# Side-chain substitutions in a minibinder against an AP endonuclease

The starting design, a 69-residue minibinder, lays a strand alongside a strand of its target, an AP endonuclease from Kitasatospora.

Starting binder: MKFIVVRFNGIKYIVKKQDIRPIDGGKQIRLIAPPKYSKRPDGTPKTLRVMNIPLDEIDSITEEEVEDD

Target: MTTPRTPRVLVVGIDGVRHDLLSEVAMPRLAEVAGAGFLVPVEVDADTPTMSGPCWATIVTGVTAAKHGVWGNHLAGNRLDVFPDFATRLAKLDGRRTFVAAGWEPLMLAMSGGPLFRAPGRSSYVAPAADTPEAWEEVDEEVIREAVHVLTTADPEASFVYLGAVDETAHFLGCGSRYRDAMRAADERLGRLLDAVRSRPGHRQEAWTVIVVTDHGHVDAGGHGGTTPEERTAWVACAGPDIPAAPPAGVIRHVDVAAQVYASLGRPADPHWTLDGRPFPVARPAPGAGPDATARVPATVGRS

The two are predicted to dock like this:
């Protein structure tokens, strides 16, 4: 009789990554997650602007903007008291250890009417030194250093780590070669998070679900907030013990991410929360039947 | 000059008294580490950091004299 592994969840939010460019830019660490589970496009809800505030609020609350009240990057008038993010709910209702790290002010602080993350159990905000592509890359480096430290030395049960440099590069320079370099840098940072999880002393007793999600894309010249396919086509990659290495059976929406976080922790969302999302529509294997998102690739993979 | 030094998980943060406070009914502390007091040992620039840390994850909070840089 095996001891049940304890569930853990890592959500990595990579802002502003175009879905159509994933076929053109090698991202081997994202491909590792996709191969152990899936990666699928996610259409931004028709009533949600393709803006970071509304999209991240939808992702982390599991409800649409009609409920959470975030319609832009200034969060005034929000209903996040009623519809809080998953890190806050898990910390406040279940006493679970949660962690959020980001360098985008509206997620973490109150200057823009936030924070979007209301009261997570642990949080780290890192301000940029300047508003430049290079400074935003440094923010992502600092966020990753903090997240790797926390993942290797503490025991968060659910984590959200935000990377903003891809989005910022598009705003400054469009979706050309520098944007593609930023996509590669974000992939390397994702890899450092995966490696940190695998290096945990307790890793063999843990069952990790990893969700990698973007909020929206960009037009070619850079920028978003409109309705073009390039802006509206986001995506989700997911791997974990309850996630088969296969396409999901149905459509995934941004509202489903938070619902999946709760489900992966063995605590489905309370119906009284009135979430608009549901756990990802995957075949339901026996508990622990699939590899977790951080399982090592067998040494013989390259020979097959 | 006297500062509050917060140590957790092998990391040291130096803040002024007004920049550290209990939150969440005393279950956490919030600290604000402004750039002036957040320089790395290797001299690379730091920026503003704001952190909420569960009290039970903190190793120590002490008041110490910190030399000016």
């Amino acid at each position: 009789m095996t001891t049940p592994r304890t569930p853990r969840v890592l959500v990595v939010g990579i802002d502003g990554v175009r879905h159509d460019l994933l076929s053109e830019v090698a991202m081997p660490r994202l491909a590792e997650v996709a191969g152990a589970g899936f990666l699928v496009p996610v259409e931004v809800d028709a009533d949600t602007p393709t803006m970071s505030g509304p999209c991240w609020a939808t992702i982390v609350t599991g409800v649409t903007a009609a409920k959470h009240g975030v319609w832009g990057n200034h969060l005034a008038g929000n209903r996040l008291d009623v519809f809080p993010d998953f890190a806050t709910r898990l910390a406040k209702l279940d006493g679970r250890r949660t962690f959020v790290a980001a360098g985008w002010e509206p997620l973490m602080l109150a200057m823009s009417g936030g924070p979007l993350f209301r009261a997570p159990g642990r949080s780290s905000y890192v301000a940029p030194a300047a508003d430049t592509p290079e400074a935003w890359e440094e923010v992502d480096e600092e966020v990753i250093r903090e997240a790797v430290h926390v993942l290797t030395t503490a025991d968060p049960e659910a984590s959200f780590v935000y990377l903003g440099a891809v989005d910022e590069t598009a705003h400054f320079l469009g979706c050309g070669s520098r944007y593609r370099d930023a996509m590669r840098a974000a992939d390397e940072r994702l890899g450092r998070l995966l490696d940190a999880v695998r290096s945990r002393p307790g890793h063999r007793q843990e069952a990790w679900t990893v969700i990698v999600v973007t909020d929206h894309g960009h037009v070619d010249a850079g920028g978003h907030g409109g309705t073009t396919p390039e802006e509206r086509t986001a995506w989700v990659a997911c791997a974990g013990p309850d996630i088969p290495a296969a396409p999901p059976a149905g459509v995934i929406r941004h509202v489903d991410v938070a619902a999946q976080v709760y489900a992966s922790l063995g605590r489905p969302a309370d119906p009284h929360w009135t979430l608009d999302g549901r756990p990802f529509p995957v075949a339901r294997p026996a508990p622990g039947a699939g590899p977790d998102a951080t399982a090592r690739v067998p040494a013989t993979v390259g020979r097959s | 000059m006297k500062f509050i030094v917060v140590r957790f998980n092998g990391i040291k943060y130096i803040v002024k008294k007004q920049d550290i406070r209990p939150i969440d009914g005393g279950k956490q502390i919030r600290l604000i580490a402004p750039p002036k007091y957040s320089k790395r040992p290797d001299g690379t620039p730091k920026t503003l950091r704001v952190m909420n840390i569960p009290l039970d994850e903190i190793d120590s909070i002490t008041e110490e004299e910190v030399e000016d840089d």

Binder Leu48, Val50 and Asn52 pair through backbone hydrogen bonds with target Ala127, Tyr125 and Ser123, while nearby side chains reach the target's Arg122 and its helix bearing Glu142 and His149. All structures here are models, and every effect on binding is predicted from them rather than measured.

Each trial alters the template, meaning the best binder so far.

## p.Phe8Ile

Binder Phe8 rests against target Arg122. What happens with isoleucine at this strand position?

The variant ranks far higher and becomes the template. Ile8 only grazes the target, but binder Asn9 gains hydrogen bonds to target Arg122 and the Thr153 backbone, and binder Glu57 settles against Arg122. Removing the ring probably gives these neighbours room.

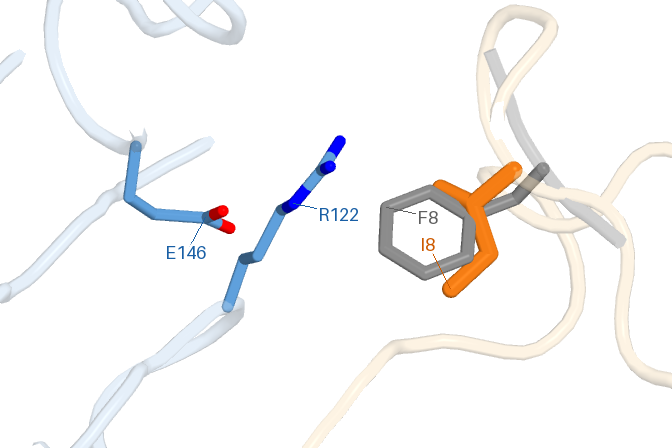
Here p.Phe8Ile appears with the old side chain gray, the new one orange, and target Arg122 and Glu146 blue. In every panel, a dashed line is a polar contact in that particular model; a bond that most other predictions lack is treated as absent in the text.

## p.Asn9Val/p.Thr47Leu

In the binder's loops, Asn9 bonds to target Arg122, His149 and Thr153, while Thr47 bonds to the Ala127 backbone and touches Pro128 and Ala129. How do nonpolar replacements fare?

Together they rank higher and are carried forward. Val9 loses the side-chain hydrogen bonds, but Leu47 nestles among target Val126, Ala129, Glu138, Val139 and Glu142. That packing may outweigh the loss, though neither substitution is tested alone.

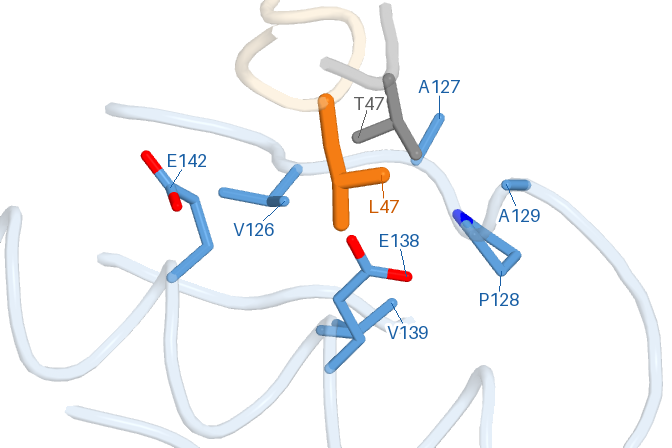
Binder p.Thr47Leu is shown with target Val126, Ala129, Glu138, Val139 and Glu142.

## p.Gln28Ser/p.Leu48Met

Binder Gln28 hydrogen-bonds to the backbone of target Gly121, and binder Leu48 pairs with target Ala127. Do serine and methionine change anything?

The ranking hardly moves, so the template stays. Ser28 loses the bond, which appears dispensable, and Met48 preserves the backbone pairing.

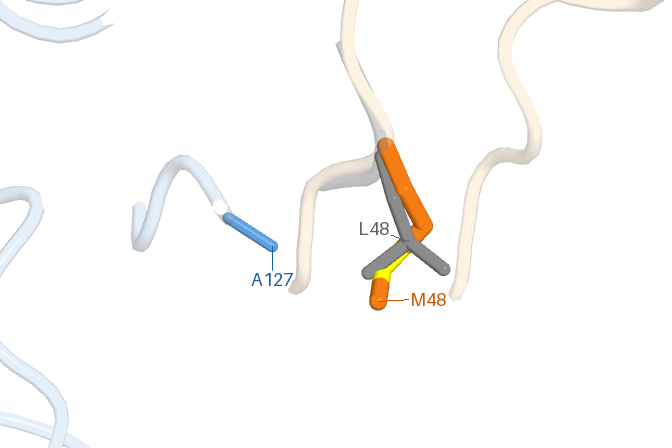
Binder p.Leu48Met is shown beside target Ala127.

## p.Met51Tyr

Met51, on the binder's pairing strand, lies against target Ser124. What does tyrosine do here?

It is predicted to be harmful and is dropped. Tyr51 also reaches target Glu146, which loses its hydrogen bond with binder Tyr13, suggesting that the added ring crowds an existing partner.

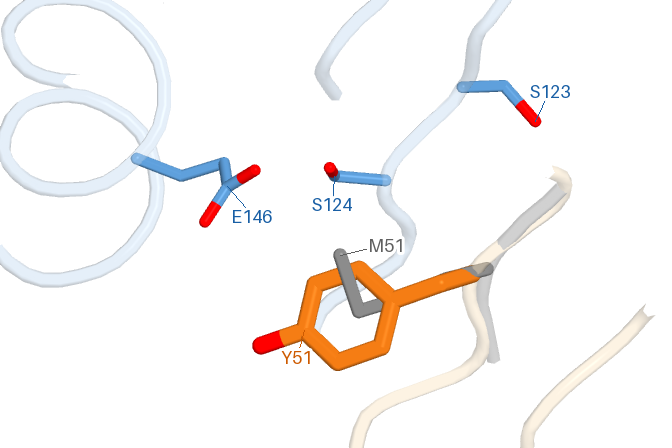
Target Ser123, Ser124 and Glu146 are drawn around p.Met51Tyr.

## p.Met51Arg/p.Glu57Ala

Binder Met51 touches target Ser124, and binder loop residue Glu57 forms a salt bridge with target Arg122. What if they become arginine and alanine?

This pair ranks far lower and is discarded. The model cannot place the binder reliably, so no contacts explain the result. Losing the bridging carboxylate, adding charge on the strand, or both could be responsible.

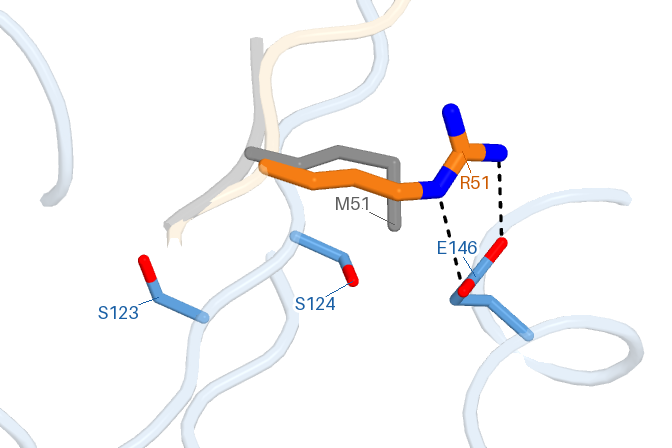
Binder p.Met51Arg appears with target Ser123, Ser124 and Glu146.

## p.Leu47Tyr

Binder Leu47 occupies the patch around target Val126 and Val139. How does an aromatic ring compare?

Tyrosine ranks lower, and leucine stays. The ring keeps most of the contacts but misses Val139, perhaps because a flat side chain fits this patch less closely.

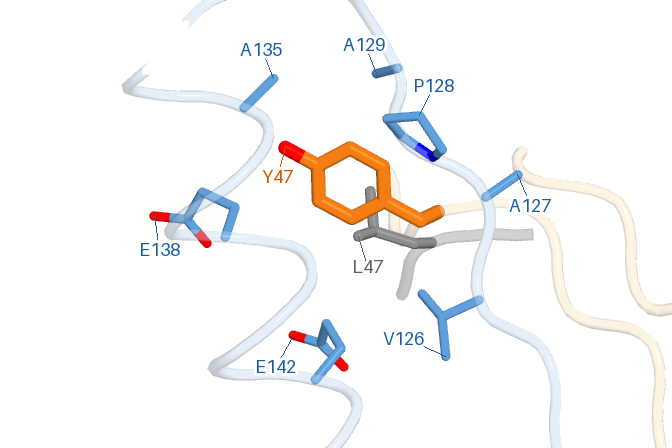
Binder p.Leu47Tyr is shown with target Val126, Ala129, Glu138 and Glu142.

## p.Val9Asn/p.Ser38Asn

Binder Val9 touches target Thr153 and bonds through its backbone to His149, while binder loop residue Ser38 has no lasting target contact. What does asparagine at both positions bring?

The combination is predicted to be helpful and becomes the template. Asn9 regains its hydrogen bonds to target Arg122 and Thr153. Elsewhere, binder Leu47 gains a backbone bond to target Glu142, and binder Gln28 loses its bond to target Gly121. Since Asn38 finds no steady partner, Asn9 is the likelier contributor, although its effect is not isolated.

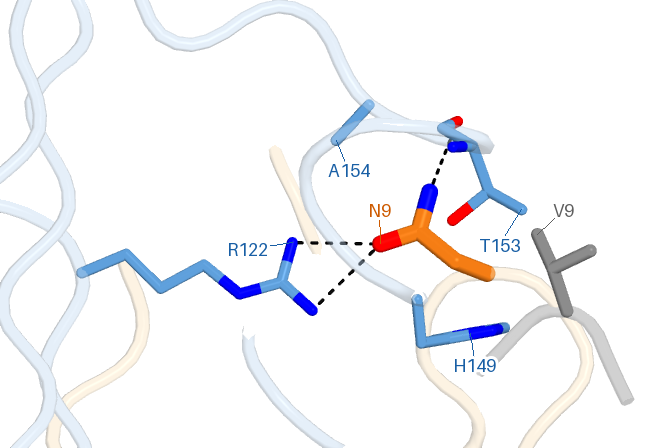
Target Arg122, His149, Thr153 and Ala154 are drawn around p.Val9Asn.

## p.Ile11Val/p.Gln28Ser

On the binder's strands, Ile11 leans on target His149, and Gln28 now only brushes target Pro120 and Gly121. Does shortening both matter?

It is predicted to be harmless, leaving the template unchanged. Val11 still reaches His149, and Ser28 gives up what was probably a marginal contact.

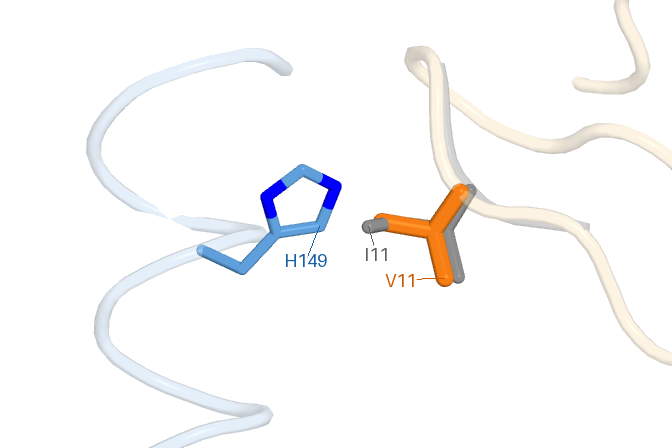
Binder p.Ile11Val is shown beside target His149.

## p.Asn9Asp/p.Lys46Arg

Binder Asn9 bonds to target Arg122, His149 and Thr153, while binder Lys46 skims target Glu142. How do aspartate and arginine perform?

They rank about level with the template, which is retained. Asp9 forms a salt bridge with Arg122 but loses the Thr153 hydrogen bond, possibly an even trade. Arg46 remains peripheral.

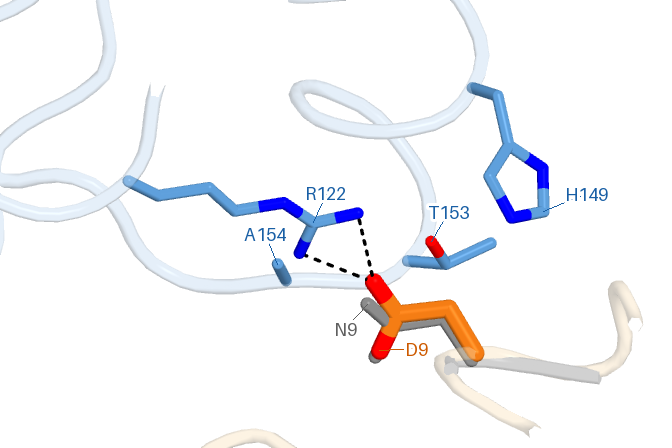
Binder p.Asn9Asp appears with target Arg122, His149 and Thr153.

## p.Arg40Tyr/p.Leu48Met

Binder loop residue Arg40 bridges to target Glu138 and Glu142, close to the like-charged Arg145. Binder Leu48 pairs with target Ala127. What follows from tyrosine and methionine?

No clear change is predicted, and neither is kept. Tyr40 hydrogen-bonds to Glu142 and lies against Arg145, so reduced repulsion and new packing may offset the lost salt bridges. Met48 again maintains the pairing.

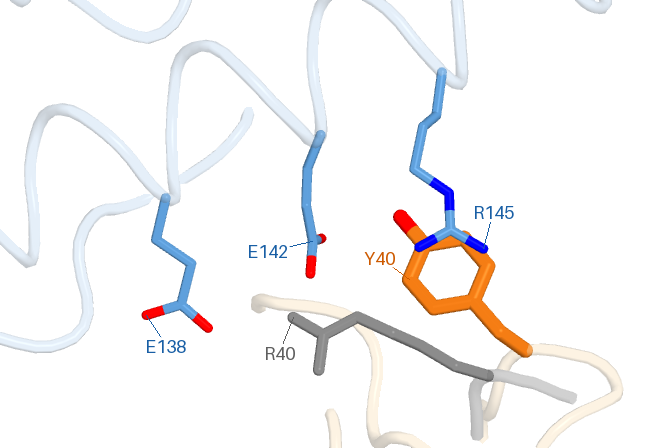
Target Glu138, Glu142 and Arg145 are drawn around p.Arg40Tyr.

## p.Asn9Ser/p.Arg40Lys

The side chain of binder Asn9 bonds to target Arg122 and Thr153, and binder Arg40 bridges to target Glu138 and Glu142. Where do serine and lysine rank?

They come out about even, and the template stands. Lys40 keeps the salt bridges. Ser9 retains the backbone bond to target His149 but loses asparagine's side-chain bonds, suggesting that those are not essential.

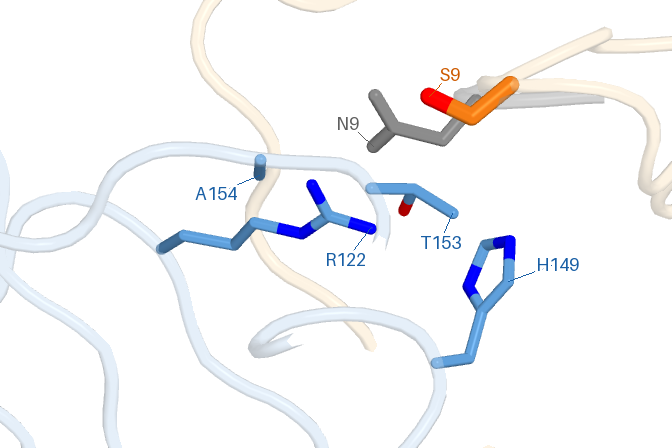
Binder p.Asn9Ser is shown with target Arg122, His149 and Thr153.

## p.Asp24Phe/p.Leu47Ile

Binder loop residue Asp24 forms a salt bridge with target Lys92, and binder Leu47 sits against target Val126 and Val139. What do phenylalanine and isoleucine do?

They are predicted to be very harmful and are set aside. Phe24 cannot form the bridge, Ile47 leaves the patch, and binder Arg40 loses its salt bridges. Isoleucine's branching near the backbone may displace the loop, but either substitution could drive the decline.

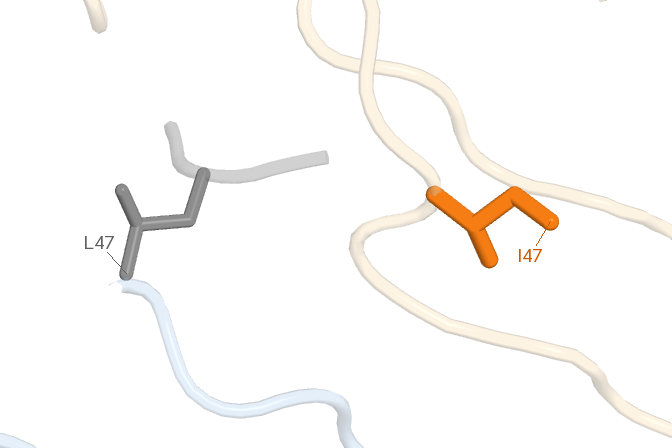
For p.Leu47Ile, the old binder is laid onto the new pose, with no target residue close enough to draw.

## p.Asn52Gly

Binder Asn52 pairs with target Ser123, backbone to backbone. What if its side chain is removed?

Glycine is predicted to be harmless but is not adopted. The pairing survives, so this position seems to work mainly through its backbone.

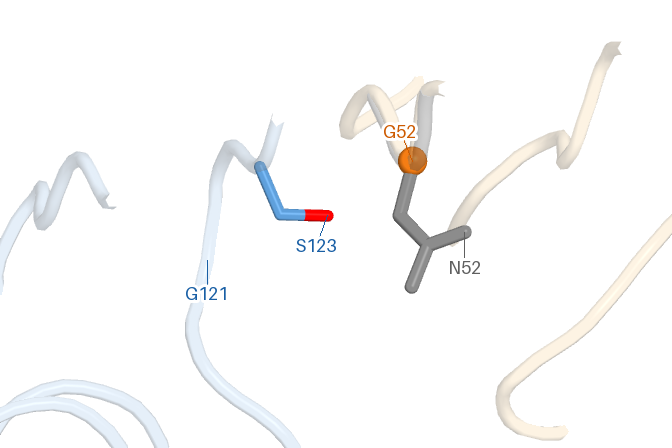
Binder p.Asn52Gly appears with target Gly121 and Ser123.

## p.Arg30Phe/p.Leu47Arg

Binder strand residue Arg30 scarcely reaches target Leu109, whereas binder Leu47 fills the patch by target Val139. How do phenylalanine and arginine fare?

The variant ranks far lower and is not kept. Phe30 makes no stable contact. Arg47 bridges to target Glu138 but loses Ala129 and Val139, and binder Arg49 loses its bridge to target Glu142. Charge may be a poor replacement for nonpolar packing here, though the substitutions are not separated.

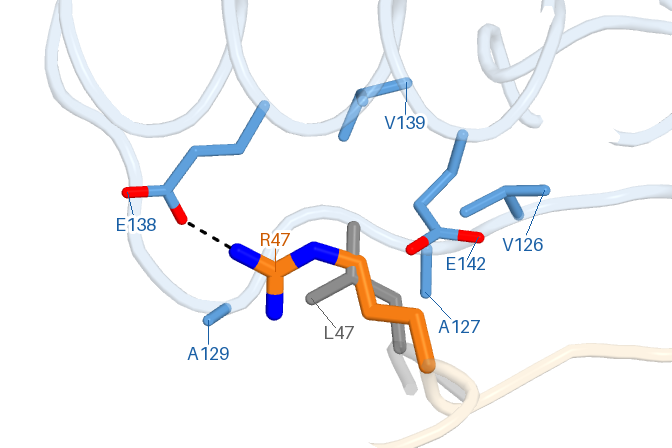
Binder p.Leu47Arg is shown with target Val126, Glu138, Val139 and Glu142.

## The best design: p.Phe8Ile/p.Ser38Asn/p.Thr47Leu

This design, with Asn9 restored, ranks far higher than the start and has a confidently predicted interface.

Final binder: MKFIVVRINGIKYIVKKQDIRPIDGGKQIRLIAPPKYNKRPDGTPKLLRVMNIPLDEIDSITEEEVEDD

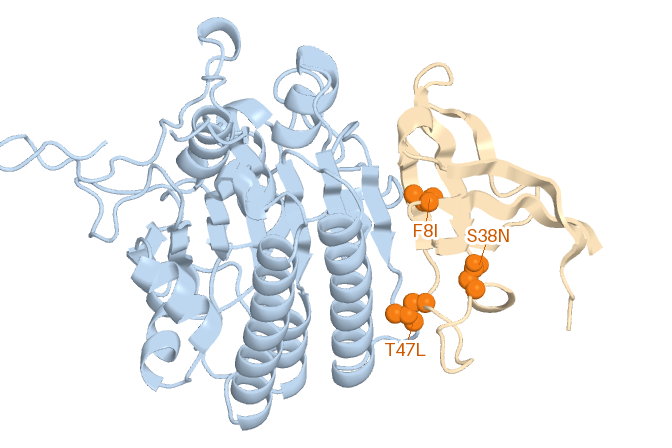
The whole complex shows the target in pale blue, the binder in pale orange, and side chains that differ from the start as orange spheres.

## What this target wants

The predictions favor a binder that pairs its backbone with target Ser123 to Ala127. Around that pairing, they prefer isoleucine over phenylalanine at binder position 8, methionine over tyrosine at 51, and leucine at 47, reaching target Val126 and Val139. A small polar residue appears to suit binder position 9, while 11, 28, 40, 48 and 52 tolerate the replacements tried.

The predictions argue against tyrosine at binder position 47 and, less certainly, isoleucine or arginine. They also favor keeping binder Asp24 and Glu57 opposite target Lys92 and Arg122, although each acid is removed only alongside another substitution.